# Design review: a minibinder for the TvoK RCK domain

The starting design was a 75-residue minibinder that laid its third helix across a helical face of its target, the RCK N-terminal domain of the calcium-gated potassium channel TvoK from Thermoplasma volcanium.

Target sequence: KNHTIICNWNAYTRNIIEGNRDEEAAPIVILSENTDNSEKYQNVFFVKGDCTSEDDLKNAAIEDAARVVIMSDIENNAIPEDLLDAKTLLSIFTVRKLNNAVEIIAEVRDEKNKKHAVSAGATEVLS

Starting design: MRIVRPDGSDEPTEYVRALEAKLAELFGDDVDKITIYLDDDENLVGVDLDPNAGITPLELLNGILIFLDEWDAAN

Nonpolar side chains along that helix covered the target's Ala86, Leu89, Leu90 and Phe93, while acidic residues near its end paired with target Lys112 and Lys115. A binder loop and the third strand added contacts around target Phe93 and Ser119. All structures and binding effects described here were computed, and none was observed experimentally.

## Round 1: Asp69 to Leu

Binder Asp69 formed a salt bridge with target Lys112. Introducing leucine lowered the predicted affinity. No reliable bound arrangement emerged, plausibly because leucine could not replace the charge pair. The start remained the working design.

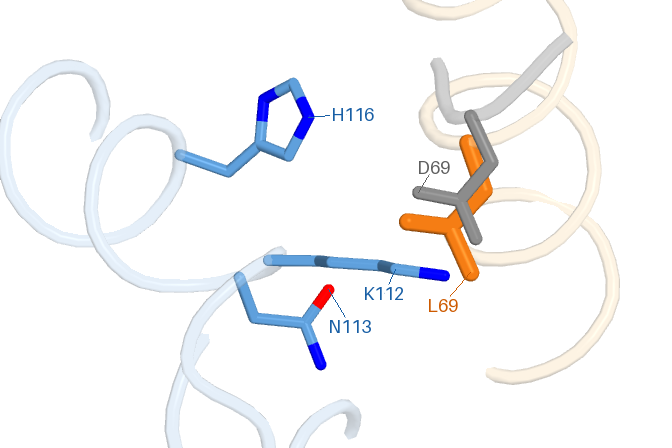
Asp69 to Leu, with the old side chain gray, the new one orange, and target Lys112, Asn113 and His116 blue. Here and below, any dashes link polar atoms that lie close in one sampled model; only those that persist from model to model count as bonds in the text.

## Round 2: Leu44 to Ile

Leu44, in the binder loop, rested against target Phe93. After its mutation to isoleucine, predicted affinity was higher, and this variant became the working design.

Ile44 only grazed target Phe93, Ser119 and Ala120, but binder Leu65 gained contact with target Asp85, and binder Asp69 a hydrogen bond to target His116. Branching closer to the backbone may have adjusted the loop and let the helix seat better.

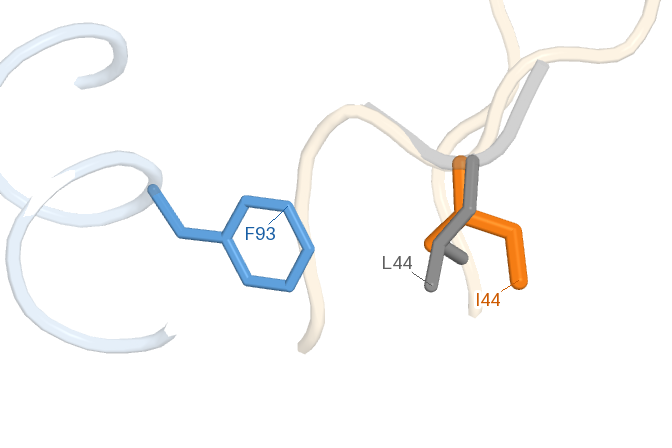
Leu44 to Ile beside target Phe93.

## Round 3: Leu58 to Trp

Leu58, early in the binder's third helix, lay against target Leu83, Ala86 and Lys87. Tryptophan brought a large predicted regression from the working design. The binder could no longer be placed with confidence, suggesting that the bulky indole did not fit.

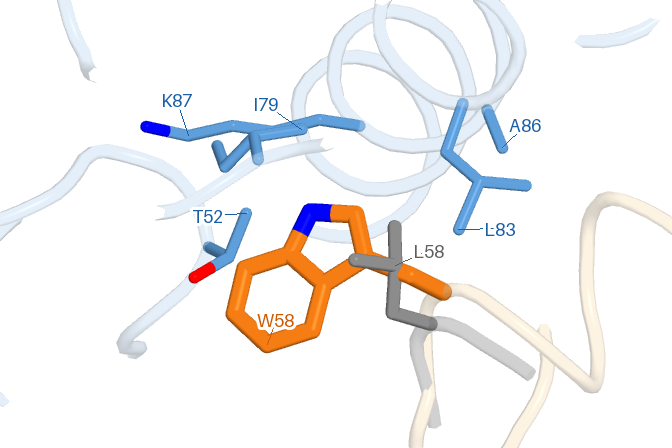
Leu58 to Trp among target Ile79, Leu83, Ala86 and Lys87.

## Round 4: Ile44 to Ala, Asp48 to Glu, Leu65 to Lys

Binder Ile44 and Asp48 lightly touched target Phe93 and Lys97 respectively, while Leu65, mid-helix, contacted target Asp85, Ala86, Leu89 and His116. For this variant, predicted affinity fell sharply. Its placement was uncertain. Burying a charge at position 65 was a likely cause, though the three mutations were not separated.

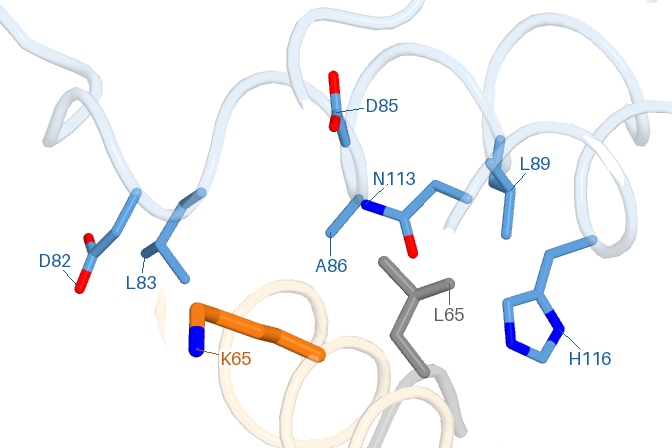
Leu65 to Lys facing target Asp85, Ala86, Leu89 and His116.

## Round 5: Gly46 to Phe

Gly46, on the binder's third strand, just brushed target Phe93. Carrying phenylalanine there, the binder was expected to attach less firmly. The ring did pack against target Phe93 and Lys97, so contacts alone did not explain the loss. Its bulk may have disturbed how the strand sat.

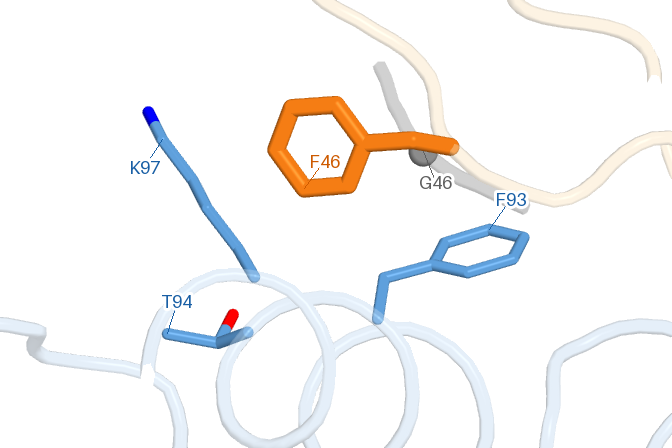
Gly46 to Phe near target Phe93, Thr94 and Lys97.

## Round 6: Leu65 to Gln

Binder Leu65 spanned target Asp85, Ala86, Leu89 and His116. The modelled outcome of glutamine for target engagement was a large loss. No convincing complex formed. Because glutamine is close to leucine in size, the result pointed to a need for nonpolar packing.

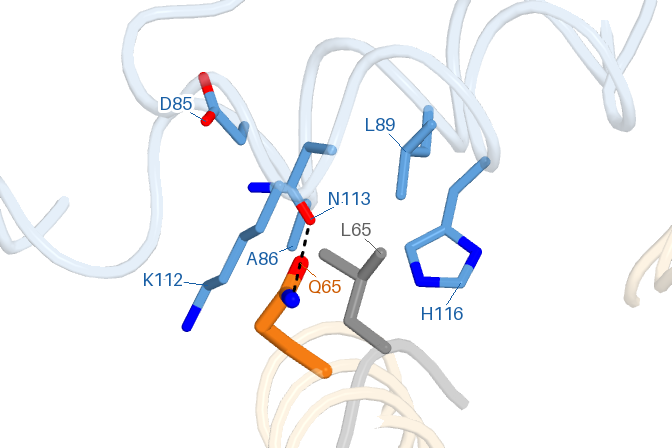
Leu65 to Gln among target Asp85, Ala86, Leu89 and His116.

## Round 7: Asp72 to Glu

Asp72, near the binder helix's end, made a salt bridge with target Lys115. Introducing glutamate roughly conserved the predicted affinity. The bridge persisted, probably because the flexible lysine accommodated the longer acid. The working design kept aspartate.

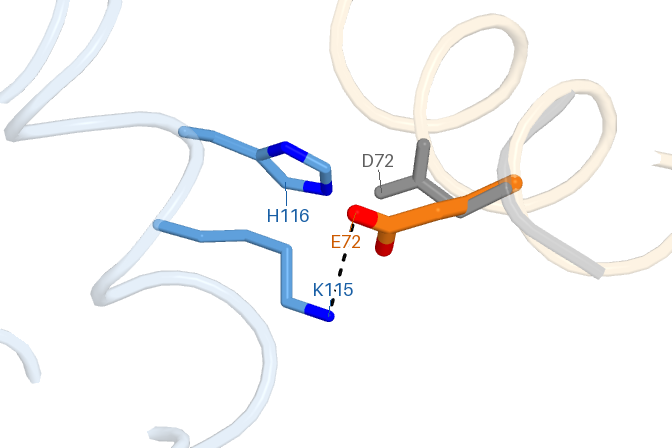
Asp72 to Glu beside target Lys115 and His116.

## Round 8: Ile44 to Ser, Val45 to Met, Asn62 to Ile

Binder Ile44 and Val45 skimmed target Phe93, Ser119 and Ala120, and Asn62 on the helix met target Leu83. After these mutations, computed affinity was much lower. The binding position was unresolved, leaving no contacts to show which change mattered.

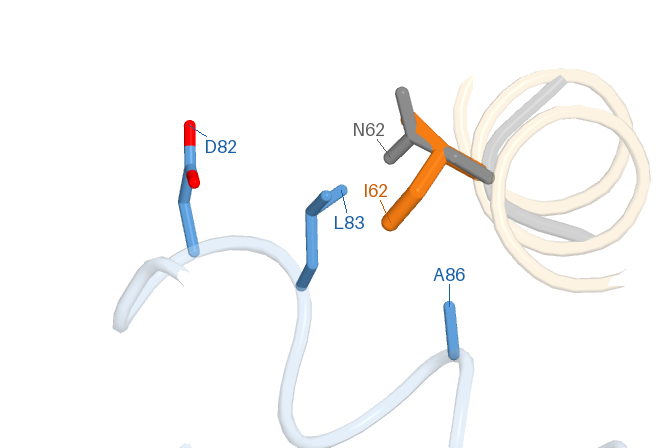
Asn62 to Ile, overlaid on the earlier design's pose, near target Asp82, Leu83 and Ala86.

## Round 9: Val16 to Ala, Val45 to Ile, Gly46 to Ser

Val16, in the binder's first helix, had no lasting target contact, while strand residues Val45 and Gly46 grazed target Phe93. The combination was a predicted step back from the working design. Contacts at these positions were essentially unchanged and did not explain it.

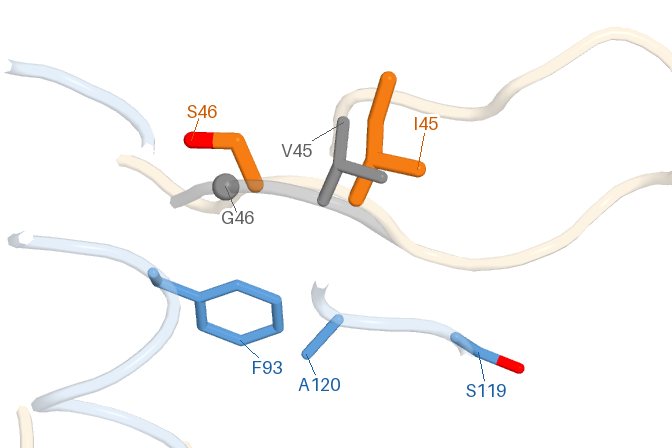
Val45 to Ile and Gly46 to Ser opposite target Phe93, Ser119 and Ala120.

## Round 10: Ile36 to Phe, Pro57 to Lys, Leu61 to Ala

Ile36, on the binder's second strand, made no persistent target contact. On the third helix, Pro57 brushed target Leu90, and Leu61 covered target Ala86, Leu89, Leu90 and Phe93. For this variant, predicted affinity rose greatly, and all three mutations entered the working design.

Phe36 still lacked steady target contact, Lys57 lay against target Leu90, and Ala61 retained only target Ala86. Binder Ile64 now reached target Leu89, and binder Leu65 added target Asn113. The small alanine may have let the helix settle closer, with lysine's hydrocarbon stem supplying packing, but no mutation could be credited individually.

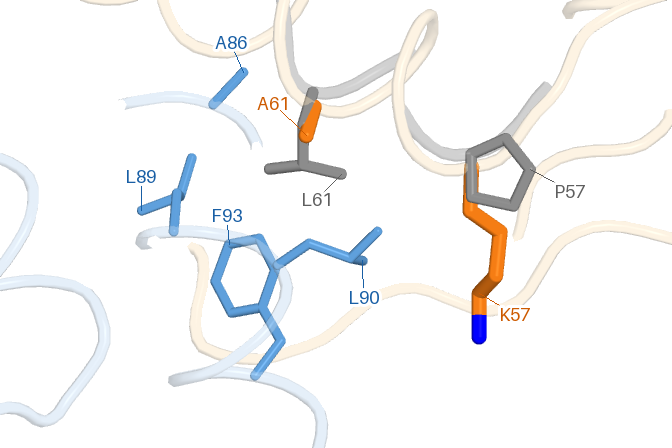
Leu61 to Ala and Pro57 to Lys against target Ala86, Leu89, Leu90 and Phe93.

## Round 11: Val45 to Met, Leu65 to Gln, Leu68 to Thr

Binder Val45 lightly touched target Phe93, and Leu65 and Leu68 both leaned on target His116. Carrying these mutations, the binder was expected to hold far less firmly. It found no dependable position. Gln65 had been damaging alone and might have sufficed here.

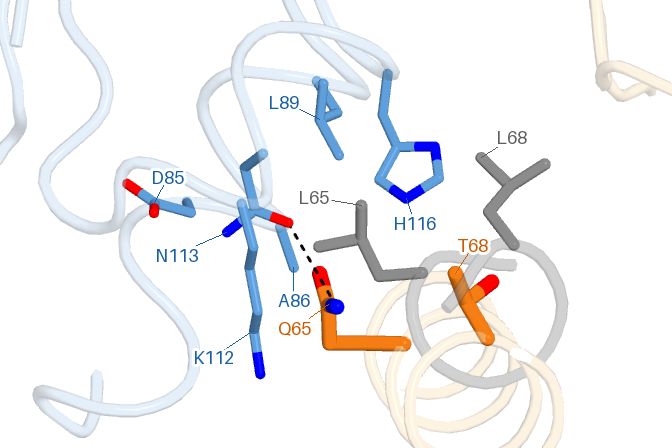
Leu65 to Gln and Leu68 to Thr near target Leu89, Asn113 and His116.

## Round 12: Leu65 to Ser

Binder Leu65 sat among target Asp85, Ala86, Leu89, Asn113 and His116. The computed effect of serine on binding was a heavy loss. Ser65 held no steady contact, and binder Ile64 lost target Leu89, suggesting that the leucine also kept its neighbour in place.

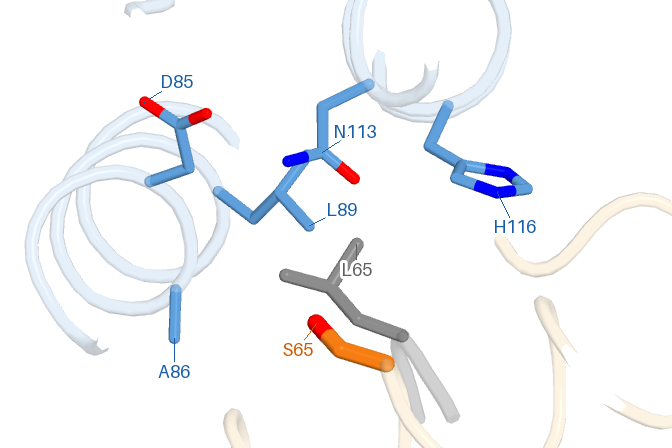
Leu65 to Ser facing target Asp85, Ala86, Leu89, Asn113 and His116.

## Round 13: Asn43 to His, Ile64 to Glu, Leu65 to Met

Asn43 in the binder loop contacted target Ser119, while binder Ile64 and Leu65 shared target Leu89. Together, the mutations severely compromised predicted affinity. The complex was poorly defined. A charge beside target Leu89, or the loss of leucine's branched shape, could have been responsible.

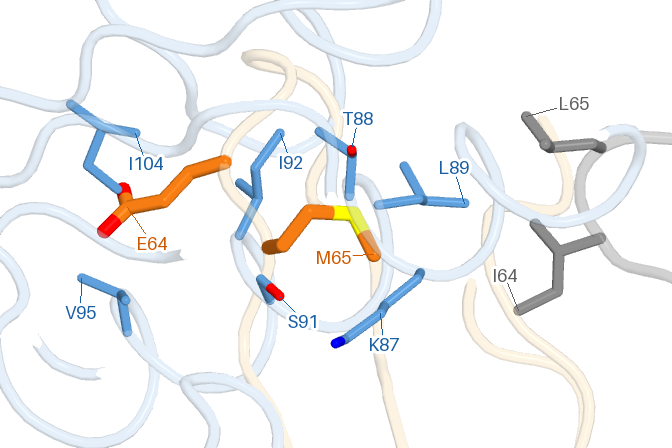
Leu65 to Met and Ile64 to Glu, overlaid on the earlier design's pose, with target Lys87, Thr88, Leu89 and Ile92.

## Round 14: Glu20 to Tyr, Glu42 to Asp, Leu68 to Glu

Binder Glu20 (first helix) and Glu42 (loop) had no stable target contacts, whereas Leu68 rested on target His116. After the mutations, modelled affinity was far lower. No clear docking remained. Losing nonpolar cover over the histidine was the simplest explanation, though effects on the binder's fold were possible.

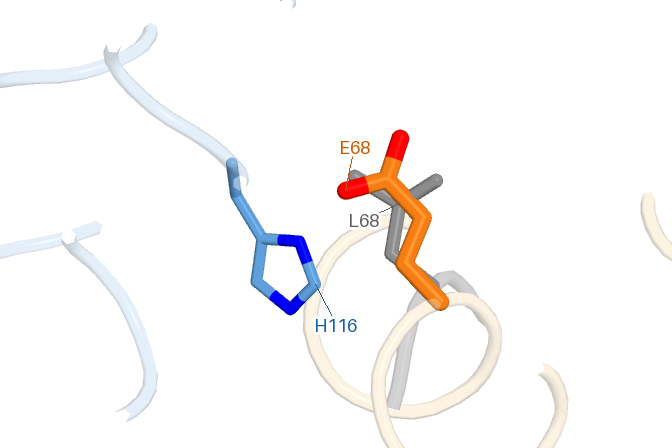
Leu68 to Glu, overlaid on the earlier design's pose, beside target His116.

## Round 15: Val47 to Phe, Ala61 to Leu, Leu65 to His

Val47 on the binder strand met target Phe93, and helix residues Ala61 and Leu65 both touched target Ala86. This set was a major predicted regression. The binder's placement became unreliable, perhaps through crowding combined with a polar ring at position 65.

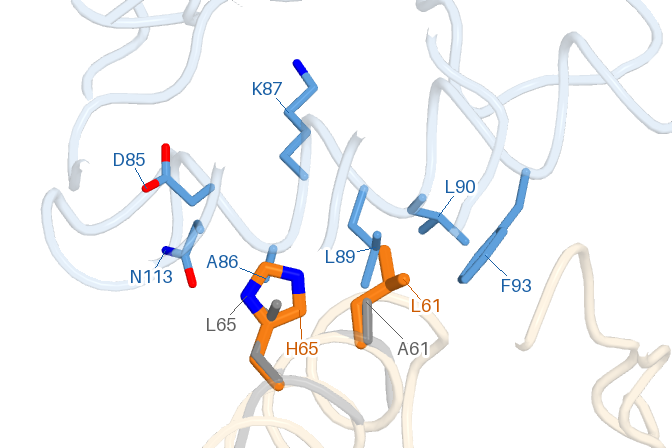
Leu65 to His and Ala61 to Leu, overlaid on the earlier design's pose, near target Ala86, Leu89 and Phe93.

## Round 16: Asn43 to Ser, Val47 to Trp, Asp69 to Leu

Binder Asn43 and Val47 contacted target Ser119 and Phe93 respectively, and Asp69 engaged target Lys112 and His116. Relative to the working design, predicted affinity dropped steeply. No trustworthy complex resulted. Leucine could supply neither aspartate's salt bridge nor its hydrogen bond, and tryptophan may have added a clash.

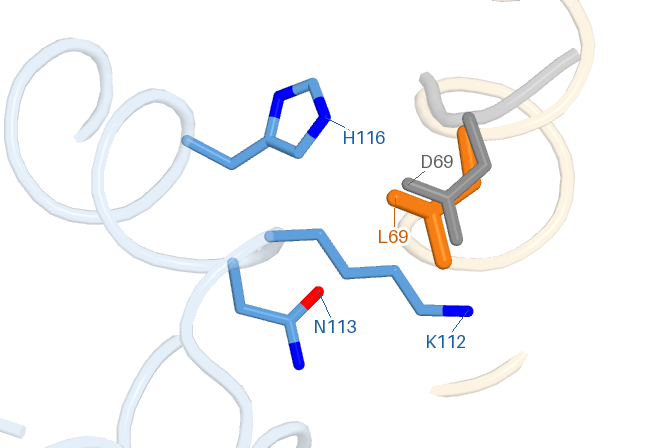
Asp69 to Leu near target Lys112, Asn113 and His116.

## Round 17: Gly46 to Leu, Asp48 to Gln, Lys57 to Met

Binder Gly46 grazed target Phe93, Asp48 formed a salt bridge with target Lys97 close to the target's like-charged Glu54, and Lys57 lay on target Leu90. With these mutations, the binder was predicted to attach much more weakly.

Met57 kept its contact, Leu46 pressed on target Lys97, and Gln48 scarcely reached that lysine. Losing the salt bridge while adding bulk at position 46 probably outweighed any relief of charge repulsion.

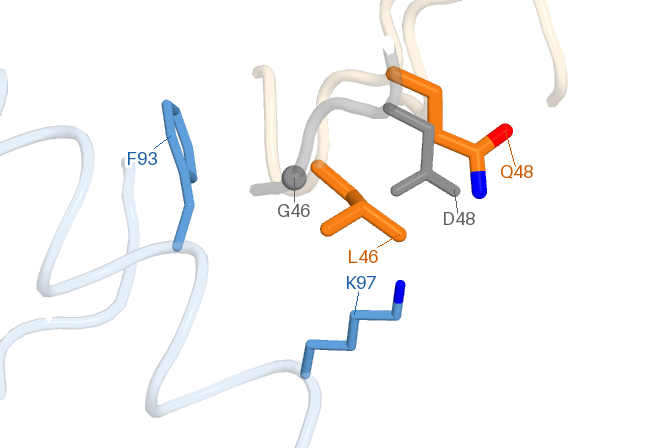
Gly46 to Leu and Asp48 to Gln beside target Phe93 and Lys97.

## The resulting design

The highest-ranked variant came from round 10 and was predicted to bind far better than the start. It carried Ile36 to Phe, Leu44 to Ile, Pro57 to Lys and Leu61 to Ala.

Final design: MRIVRPDGSDEPTEYVRALEAKLAELFGDDVDKITFYLDDDENIVGVDLDPNAGITKLELANGILIFLDEWDAAN

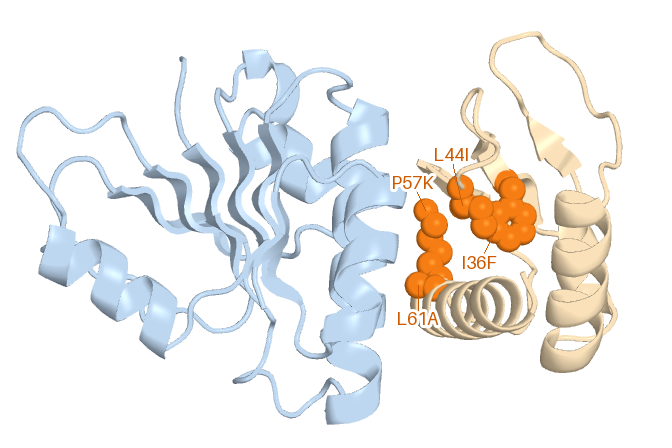
The final complex, with the target pale blue, the binder pale orange and side chains differing from the start as orange spheres.

## What this target wants from a binder

The predictions favored a nonpolar helix face centred on binder Leu65, supported by Leu58 near target Ala86, Ile64 on target Leu89 and Leu68 on target His116. They also favored the binder's Ala61, Lys57 and Phe36, though only as a set. Beside target Phe93, they preferred isoleucine to leucine at binder position 44, with compact Gly46 and Val47 retained.

Around this core, the favored design paired acids with target lysines: Asp69 with Lys112, Asp48 with Lys97, and Asp72, for which glutamate served about equally, with Lys115.

Single mutations argued against polar residues at binder position 65, tryptophan at 58, phenylalanine at 46 and a nonpolar replacement for the acid at 69. Combined mutations suggested, less certainly, avoiding charges at 64 and 68 and large aromatics at 47.